A tyrosine at the end of a helix was the landmark of this site on mammalian 60S ribosomal protein L23a. Around it lay aliphatic side chains, a strand bearing a phenylalanine, and a polar loop. The binder was a helical miniprotein of 91 residues.

Target sequence: VKKIEDNNTLVFIVNVKANKHQIKQAVKKLYDIDVAKINTLIRPDGEKKAYVRLAPDYDALEVANKIGII

Starting binder: QHHGGGRPLTVADMKRIMRRMRARISEFSDADKLAMVRAIARQDAERFRQLLEKFPAIFPGEDVDLMVNALEEDDQEGITLLSVAFQALLQ

A model of the two together, with the target as the first chain:
């Protein structure tokens, strides 16, 4: 799922077993960015979505472009 | 002969694979992208392998085995790396 919201947030579909720490570490290690906050929710179909808000000195659109999606 | 059931997927491995995916990103349909992401999230190793094998120029057999092994061995760190990396296909 590709979403970049006004609140500087990237959205990831993750394994339901993934906790916020694992998600934060994966994002930091793969993209070398600071994460301000992670919120997760589990959809009725069992999919977990992670809403990863970036630190203020990072721009979600610029980061998405840097990792090669746009 | 198979030694040790495969080695763990590392950050370096994932970054190398991501470079190949980015170089050929146009080969993935939106449906392919979502199917791969969902297979990882659901830990469906058989389905993930089938999807990866459709793109042998991007995912040679050694990389397919490495990624699928993370799902088969319930390597949560590796599975989370895969989930985050493959979202680049959707973002």
């Amino acid at each position: 799922v590709k979403k970049i919201e006004d609140n500087n947030t990237l959205v990831f579909i993750v394994n339901v077993k993934a906790n916020k720490h694992q998600i934060k570490q994966a994002v930091k290690k793969l993209y070398d960015i600071d994460v301000a906050k992670i919120n997760t929710l589990i959809r009725p179909d069992g999919e977990k979505k992670a809403y990863v808000r970036l630190a203020p000195d990072y721009d979600a659109l610029e980061v998405a472009n840097k990792i090669g999606i746009i | 002969q198979h030694h040790g059931g495969g080695r763990p997927l590392t950050v370096a491995d994932m970054k190398r694979i991501m470079r190949r995916m980015r170089a050929r990103i146009s080969e993935f349909s939106d449906a392919d992208k979502l199917a791969m992401v969902r297979a990882i999230a659901r830990q469906d190793a058989e389905r993930f392998r089938q999807l990866l094998e459709k793109f042998p120029a991007i995912f040679p057999g050694e990389d397919v085995d490495l990624m699928v092994n993370a799902l088969e061995e319930d390597d949560q760190e590796g599975i989370t790396l895969l989930s985050v990396a493959f979202q680049a296909l959707l973002q």

All structures and binding outcomes here came from computational prediction, and none from an experiment.

At the start, the binder's helix 1 lay against the target's Lys29, Leu30 and Tyr31, the landmark tyrosine. Helix 2 reached the target's Ile13, Asn15 and Glu47, while helix 5 ran from Lys17 across to Phe12 and Tyr31. Each mutant was built on the working design, the best found up to that point, and compared with it. Mutated positions always belong to the binder, and the residues they touched belong to the target.

The first mutant combined Lys33Arg in helix 2 with Phe48Leu in helix 3, where neither original residue had a steady target contact. It scored above the starting design and became the working design. The new side chains had no steady partners either, and although binder Ala41 gained contact with target Val14, the contacts did not explain the improvement.

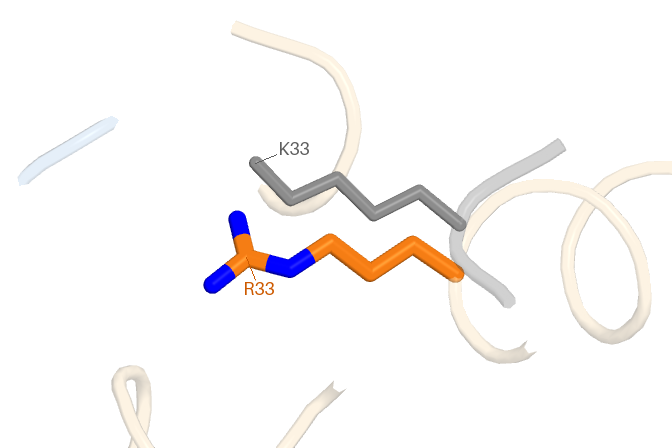
Lys33Arg, with no target residue near enough to draw; in close-ups the old side chain is gray, the new one orange and target residues blue. Only one of the repeated predictions is pictured each time, with dashes for its possible hydrogen bonds; the text follows the consensus of the predictions, so the two can differ.

Ile79Val and Gln87Glu both altered helix 5. Ile79 had rested against Asn15, while Gln87 had lain on Phe12 and Ile13 and hydrogen-bonded to the backbone of target Val11. The calculation disfavored the pair. Val79 still met Asn15, and Glu87 formed a salt bridge with Lys3 but gave up the bond to Val11. Unlike glutamine, a charged glutamate cannot donate a side-chain hydrogen bond, which may have mattered beside a strand.

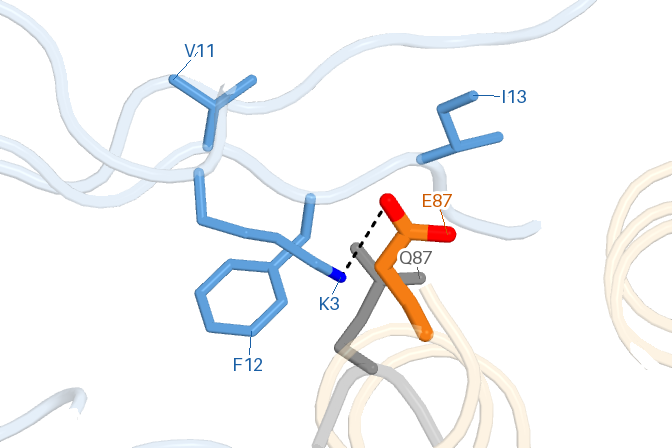
Gln87Glu with target Lys3, Val11, Phe12 and Ile13.

Val84Ile changed a helix 5 residue nestled among Phe12, Ala26, Val27, Leu30 and Tyr31, and Ala88Gly changed a loop residue that touched Ile67. This mutant was predicted to boost binding, and both mutations were kept. Ile84 had the same neighbors as valine, including a backbone hydrogen bond to Tyr31, while Gly88 only grazed Tyr31 and Ile67 through Ile69. Isoleucine may have filled the hydrophobic pocket better, or glycine may have let the chain turn more easily.

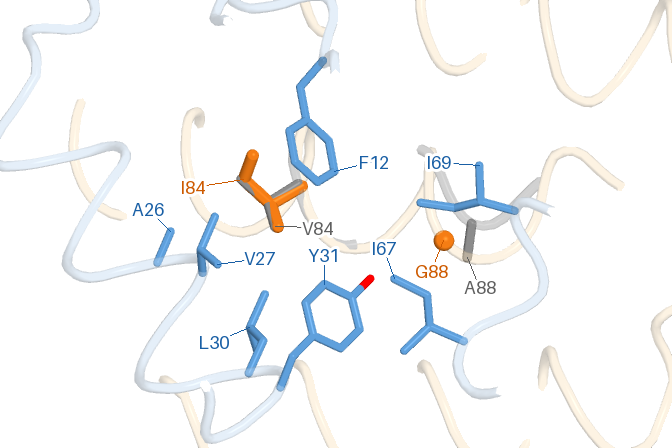
Val84Ile and Ala88Gly with target Phe12, Ala26, Val27, Leu30, Tyr31, Ile67 and Ile69.

Gln76Thr, in helix 5, replaced a contact with Lys17, and it came with Ile84Trp in the pocket beside Tyr31. Predicted binding was far weaker. Thr76 touched Lys17 and Gln22. Trp84 reached Ile23 and Val52, but lost Leu30 and the backbone bond to Tyr31. The indole ring was probably too bulky to let the helix sit as before, though threonine could have shared the blame.

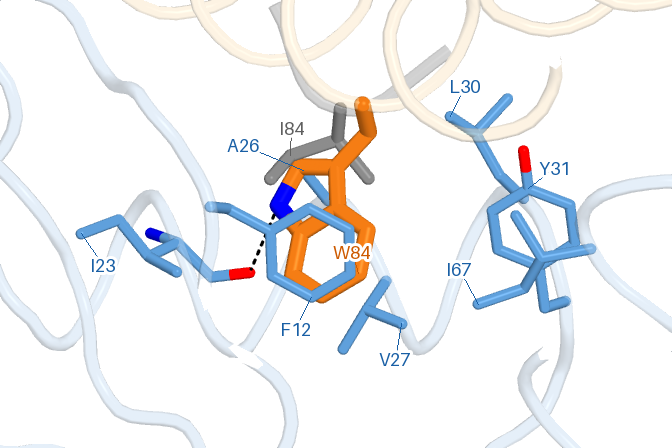
Ile84Trp amid target Phe12, Ile23, Ala26, Val27, Leu30 and Tyr31.

Ile40Ser changed a helix 2 residue that just brushed Asn15, while Gln76Met changed the glutamine lying against Lys17. The mutant came out ahead in the prediction and became the working design. Ser40 stayed at the margin, but Met76 spread across Asn15, Lys17 and Ala18, and binder Gln43 gained a hydrogen bond to Lys17. A flexible, nonpolar chain plausibly suited the carbon-rich parts of this loop, although its effect was not separated from that of serine.

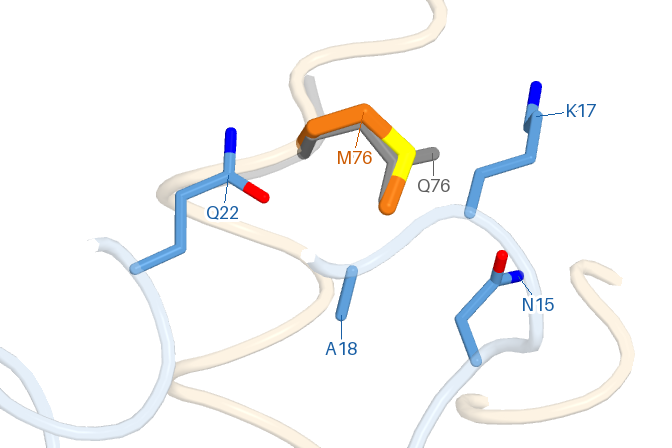
Gln76Met with target Asn15, Lys17, Ala18 and Gln22.

Met76Leu and Gly88Ala came next. The methionine had covered Asn15, Lys17 and Ala18, and the glycine by now made a backbone hydrogen bond to Tyr31. This mutant scored far below the working design. Leu76 touched only Lys17, and Ala88 traded the Tyr31 bond for contact with Ile67. Binder Arg33, which had come to engage target Gly68 and Ile70, lost both. Leucine's shorter reach or alanine's added methyl group could each have been responsible.

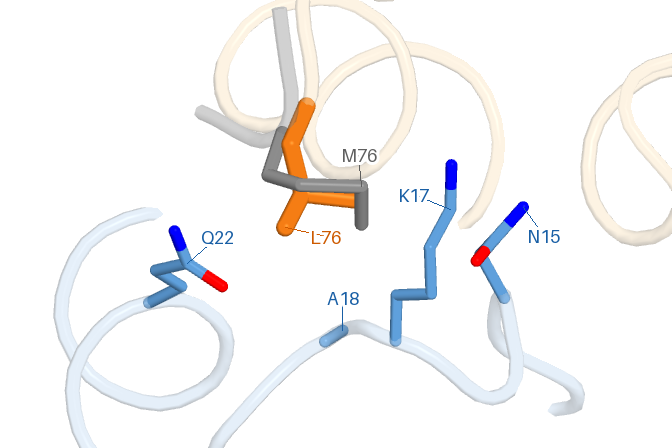
Met76Leu with target Asn15, Lys17, Ala18 and Gln22.

His2Gln, at a loop position with no steady partner, accompanied Ile84Val in the pocket, where isoleucine touched Phe12, Val14, Ile23, Val27, Leu30 and Tyr31. Predicted binding was essentially unchanged, so the working design stood. Gln2 found no partner, and Val84 exchanged Val14 and Ile23 for Ala26 while keeping the Tyr31 bond. Either branched side chain seemed adequate, suggesting that the earlier gain from Val84Ile and Ala88Gly owed more to glycine.

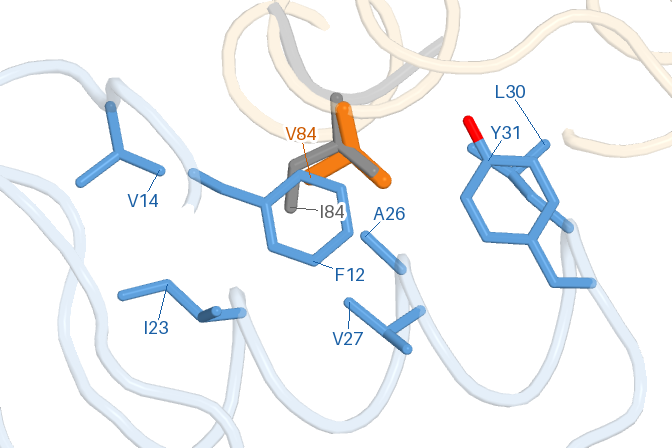
Ile84Val amid target Phe12, Val14, Ile23, Ala26, Val27, Leu30 and Tyr31.

Arg42Val replaced a helix 2 arginine that formed a salt bridge with Glu47, and Ser83Phe replaced a helix 5 serine that skimmed Ile13 and Val14. Together they were predicted to diminish binding. Val42 only brushed Asn15. Phe83 met Val14, Asn15 and Ala18, but binder Ala41, Ile79 and Ile84 each lost contact with that loop. The ring may have crowded its neighbors, and the missing charge pair may have added to the cost.

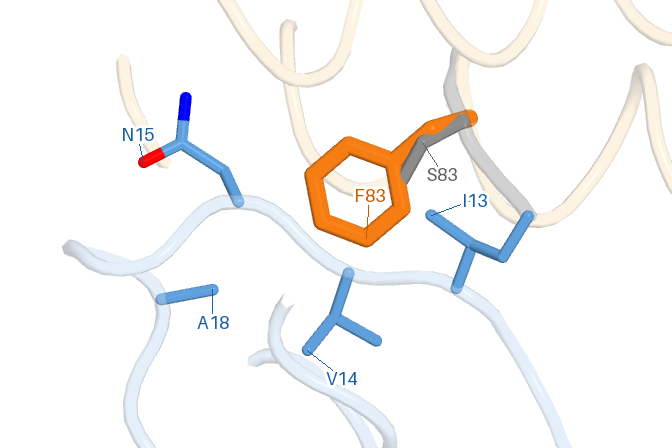
Ser83Phe with target Ile13, Val14, Asn15 and Ala18.

Arg38Tyr and Gln87Tyr introduced aromatic rings. Arg38, in helix 2, had also paired with Glu47. Gln87 had lain over Phe12 and Ile13, bonding to the Ile13 backbone through its side chain and to Ile70 through its own backbone. The mutant came out behind in the prediction. Tyr38 touched Ile13 and Glu47, and Tyr87 touched target Val1, Val11, Phe12 and Ile13. Broader packing apparently did not repay the lost salt bridge and hydrogen bonds.

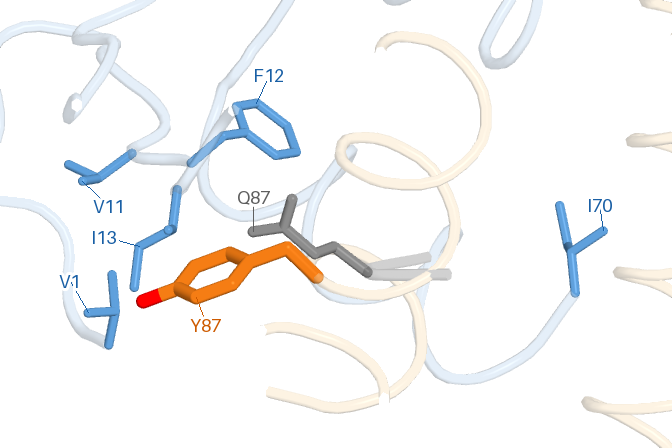
Gln87Tyr with target Val1, Val11, Phe12, Ile13 and Ile70.

Gln43Leu altered a loop residue hydrogen-bonded to Lys17, and Gln87Ala altered the glutamine bonded to Ile13 and Ile70. The calculation disfavored this combination. Leu43 leaned against Asn15 and Lys17 without a hydrogen bond, and Ala87 retained only Phe12. Glutamate, tyrosine and alanine at position 87 had all lacked glutamine's bond to the strand backbone, which pointed to a useful role for the amide, though each came with another mutation.

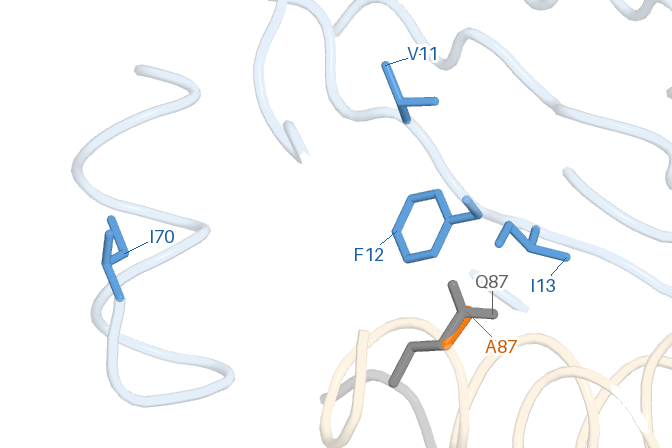
Gln87Ala with target Val11, Phe12, Ile13 and Ile70.

Asp74Glu lengthened a loop residue paired with Lys17, while Glu77Thr shortened a helix 5 residue that scarcely reached Gln22. The mutant scored level with the working design and was not adopted. Glu74 preserved the salt bridge, and Thr77 remained peripheral. Either acid evidently could reach the flexible lysine.

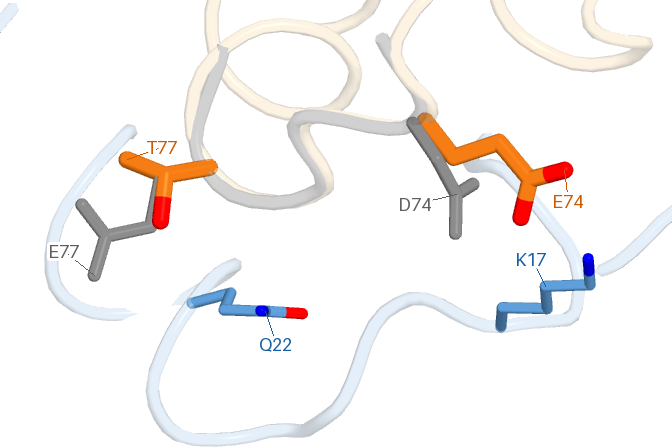
Asp74Glu and Glu77Thr with target Lys17 and Gln22.

Met76Gln and Gly88Ala restored the starting residues where methionine spanned Asn15, Lys17 and Ala18 and glycine bonded to Tyr31. Predicted binding was much weaker. Gln76 touched Lys17 alone, Ala88 again swapped Tyr31 for Ile67, and binder Arg33 again let go of Gly68 and Ile70. The recurrence cast suspicion on alanine, which may have displaced the binder's tail, but both mutants carrying this reversal had also given up Met76.

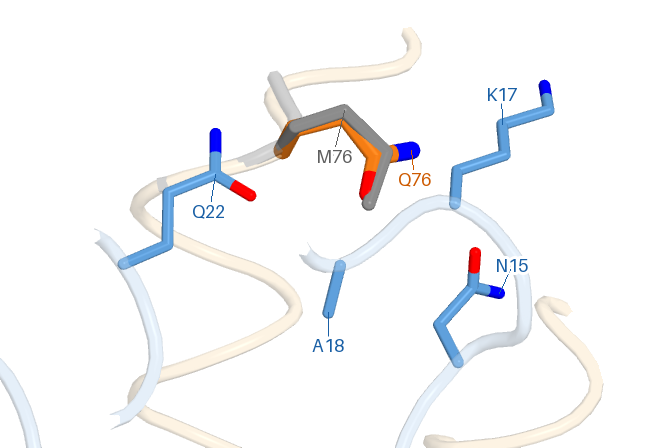
Met76Gln with target Asn15, Lys17, Ala18 and Gln22.

Arg33Met and Arg42Asn replaced arginines in helix 2. Arg33 had hydrogen-bonded to the Gly68 backbone and rested against Ile70, while Arg42 had paired with Glu47. The mutant scored below the working design. Met33 had no steady partner, and Asn42 merely grazed Asn15. Long, positively charged side chains probably suited both the target's C-terminal end and its glutamate, although their separate contributions remained unknown.

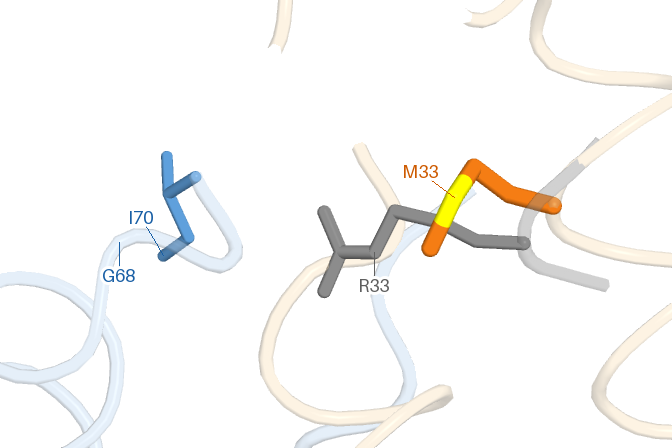
Arg33Met with target Gly68 and Ile70.

Leu34Met changed a helix 2 residue in faint contact with Ile13 and Ile70, and Thr80Gly changed a helix 5 residue seated against Gln22 and Ile23. The pair was predicted to diminish binding sharply. Met34 stayed marginal, near Lys3 and Ile13. Gly80 only skimmed Ala26, and binder Ile84 lost Val14 and Ile23. Glycine was the likelier cause, since it removes packing surface and tends to destabilize a helix.

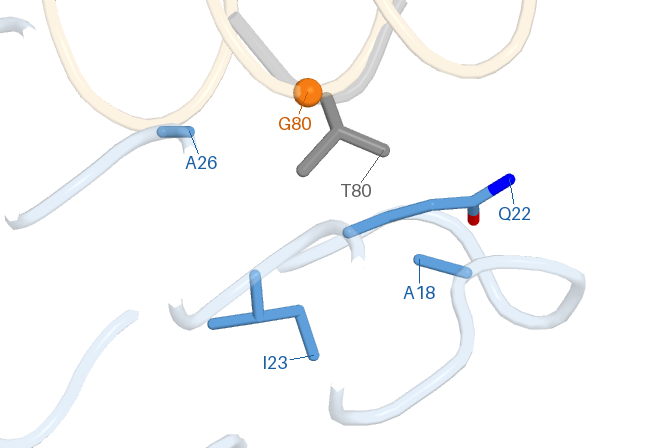
Thr80Gly with target Ala18, Gln22, Ile23 and Ala26.

Arg33Phe replaced the arginine engaging Gly68 and Ile70, while Ala85Val enlarged a helix 5 residue lightly touching Leu30 and Tyr31. This mutant came out far behind in the prediction. Val85 settled against Leu30, but Phe33, like methionine before it, found no steady partner. Neither nonpolar side chain could supply arginine's hydrogen bond to Gly68, a plausible part of both losses.

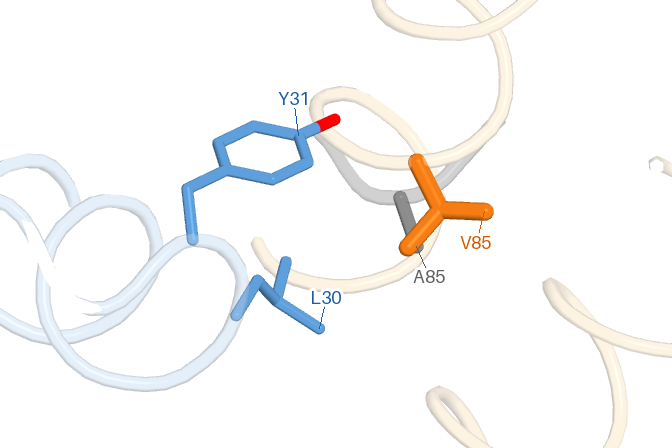
Ala85Val with target Leu30 and Tyr31.

Val11Ile altered a helix 1 residue touching Lys29, and Leu90Pro altered a tail residue at the fringe of Leu30 and Tyr31. The calculation showed no real preference, and the working design was retained. Ile11 added contact with Leu30, and Pro90 lay against Tyr31. Extra packing at this edge of the site appeared to count for little.

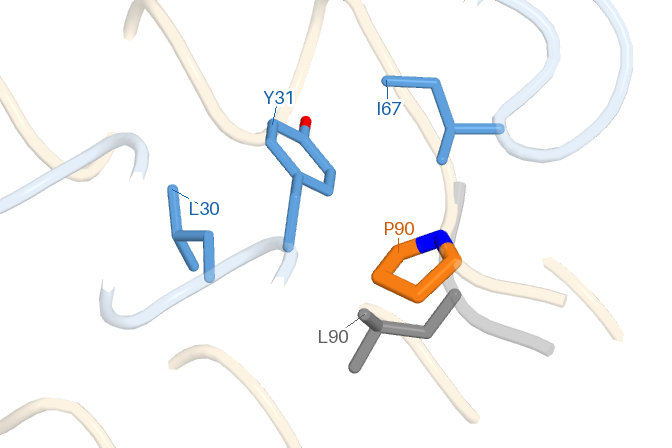
Leu90Pro with target Leu30, Tyr31 and Ile67.

Ala41Asn was paired with Ala85Ile. Ala41, in helix 2, had touched Val14 and made a backbone hydrogen bond to Asn15, while Ala85 had grazed Leu30 and Tyr31. Predicted binding stayed about the same, and neither mutation was kept. Asn41 added hydrogen bonds to the Ile13 and Asn15 backbones, perhaps offset by the cost of shedding water, and Ile85 met Leu30. Tolerance of isoleucine here suggested that Arg33Phe, more than Ala85Val, had caused the earlier drop.

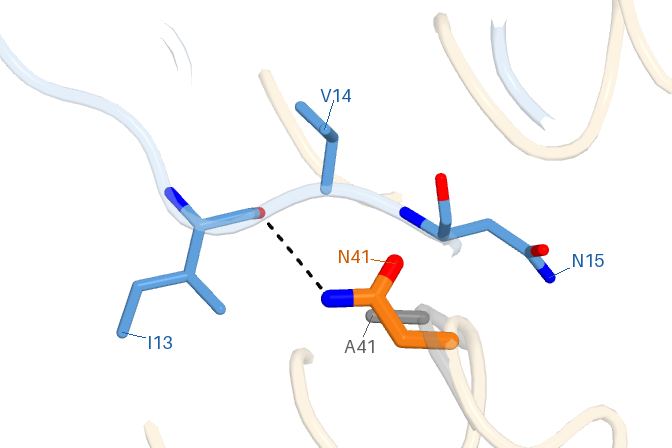
Ala41Asn with target Ile13, Val14 and Asn15.

Ile84Arg changed the residue filling the pocket and bonding to Tyr31, and Leu89Pro changed a tail residue whose backbone hydrogen-bonded to that of Ile67. The calculation strongly disfavored the mutant. Arg84 kept Phe12, Val27, Leu30 and Tyr31 as neighbors but lost Val14, Ile23 and the Tyr31 bond. Pro89 touched Ala64 and lost the Ile67 bond. A charge among hydrophobic residues is costly, and proline lacks a backbone NH, so both may have contributed.

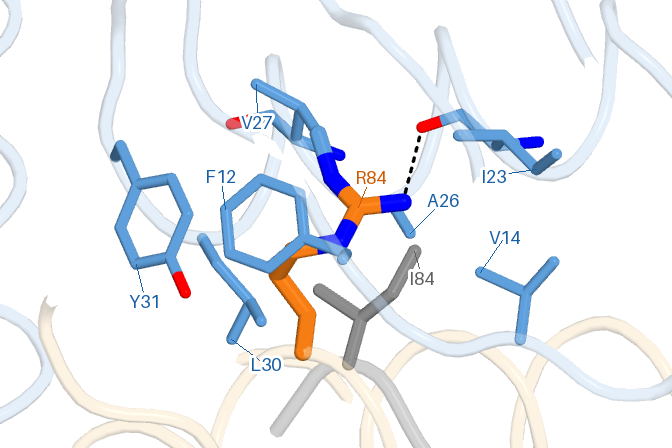
Ile84Arg amid target Phe12, Val14, Ile23, Val27, Leu30 and Tyr31.

Ser83Thr and Leu90Met modified residues in slight contact with the target, the serine near Ile13 and Val14 and the leucine near Leu30 and Tyr31. The mutant scored on a par with the working design and was set aside. Thr83 remained marginal, while Met90 lay more fully against Leu30 and Tyr31. Both positions seemed tolerant of conservative changes.

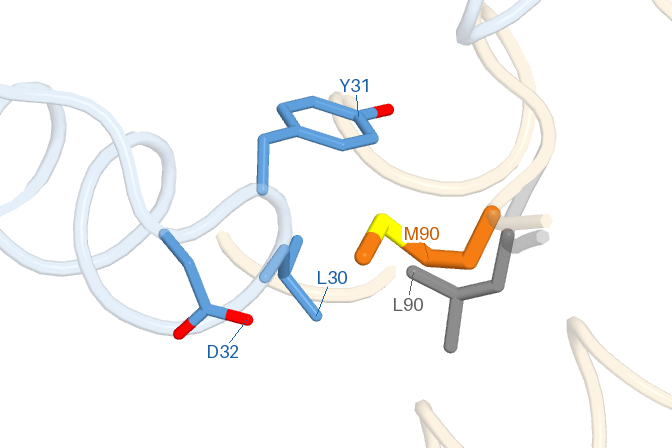
Leu90Met with target Leu30, Tyr31 and Asp32.

The best design overall was therefore the one carrying Lys33Arg, Ile40Ser, Phe48Leu, Gln76Met, Val84Ile and Ala88Gly. It scored far above the starting design, and its interface was predicted with confidence.

Final binder: QHHGGGRPLTVADMKRIMRRMRARISEFSDADRLAMVRASARQDAERLRQLLEKFPAIFPGEDVDLMVNALEEDDMEGITLLSIAFQGLLQ

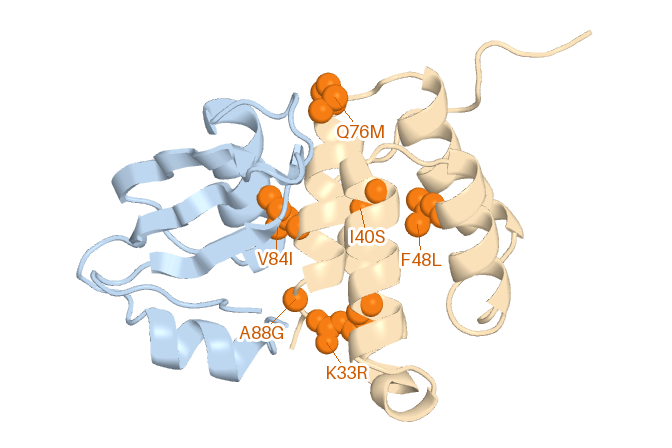
The whole final complex, with the target pale blue, the binder pale orange and side chains that differ from the start as orange spheres.

The predictions favored a binder that placed isoleucine or valine at position 84, in the hydrophobic pocket formed by the target's Phe12, Val27, Leu30 and Tyr31. Around this center, they favored binder Thr80 against target Gln22 and Ile23, a flexible Met76 across the loop from Asn15 to Ala18, and Gln87 bonding to the strand backbone. In the binder's tail, they favored Gly88 and an available backbone NH at position 89, close to target Tyr31 and Ile67. At the rim, they favored arginine at binder position 33 for target Gly68 and Ile70, and at 38 and 42 for Glu47, while either acid at 74 served Lys17.

The calculation disfavored mutants with tryptophan or arginine at binder position 84, glycine at 80, phenylalanine at 83, alanine restored at 88 or proline at 89, along with those that replaced the rim arginines or Gln87. Added packing at 11, 85 and 90 brought no predicted gain. Because mutations always came in pairs, these preferences for individual residues remained inferences.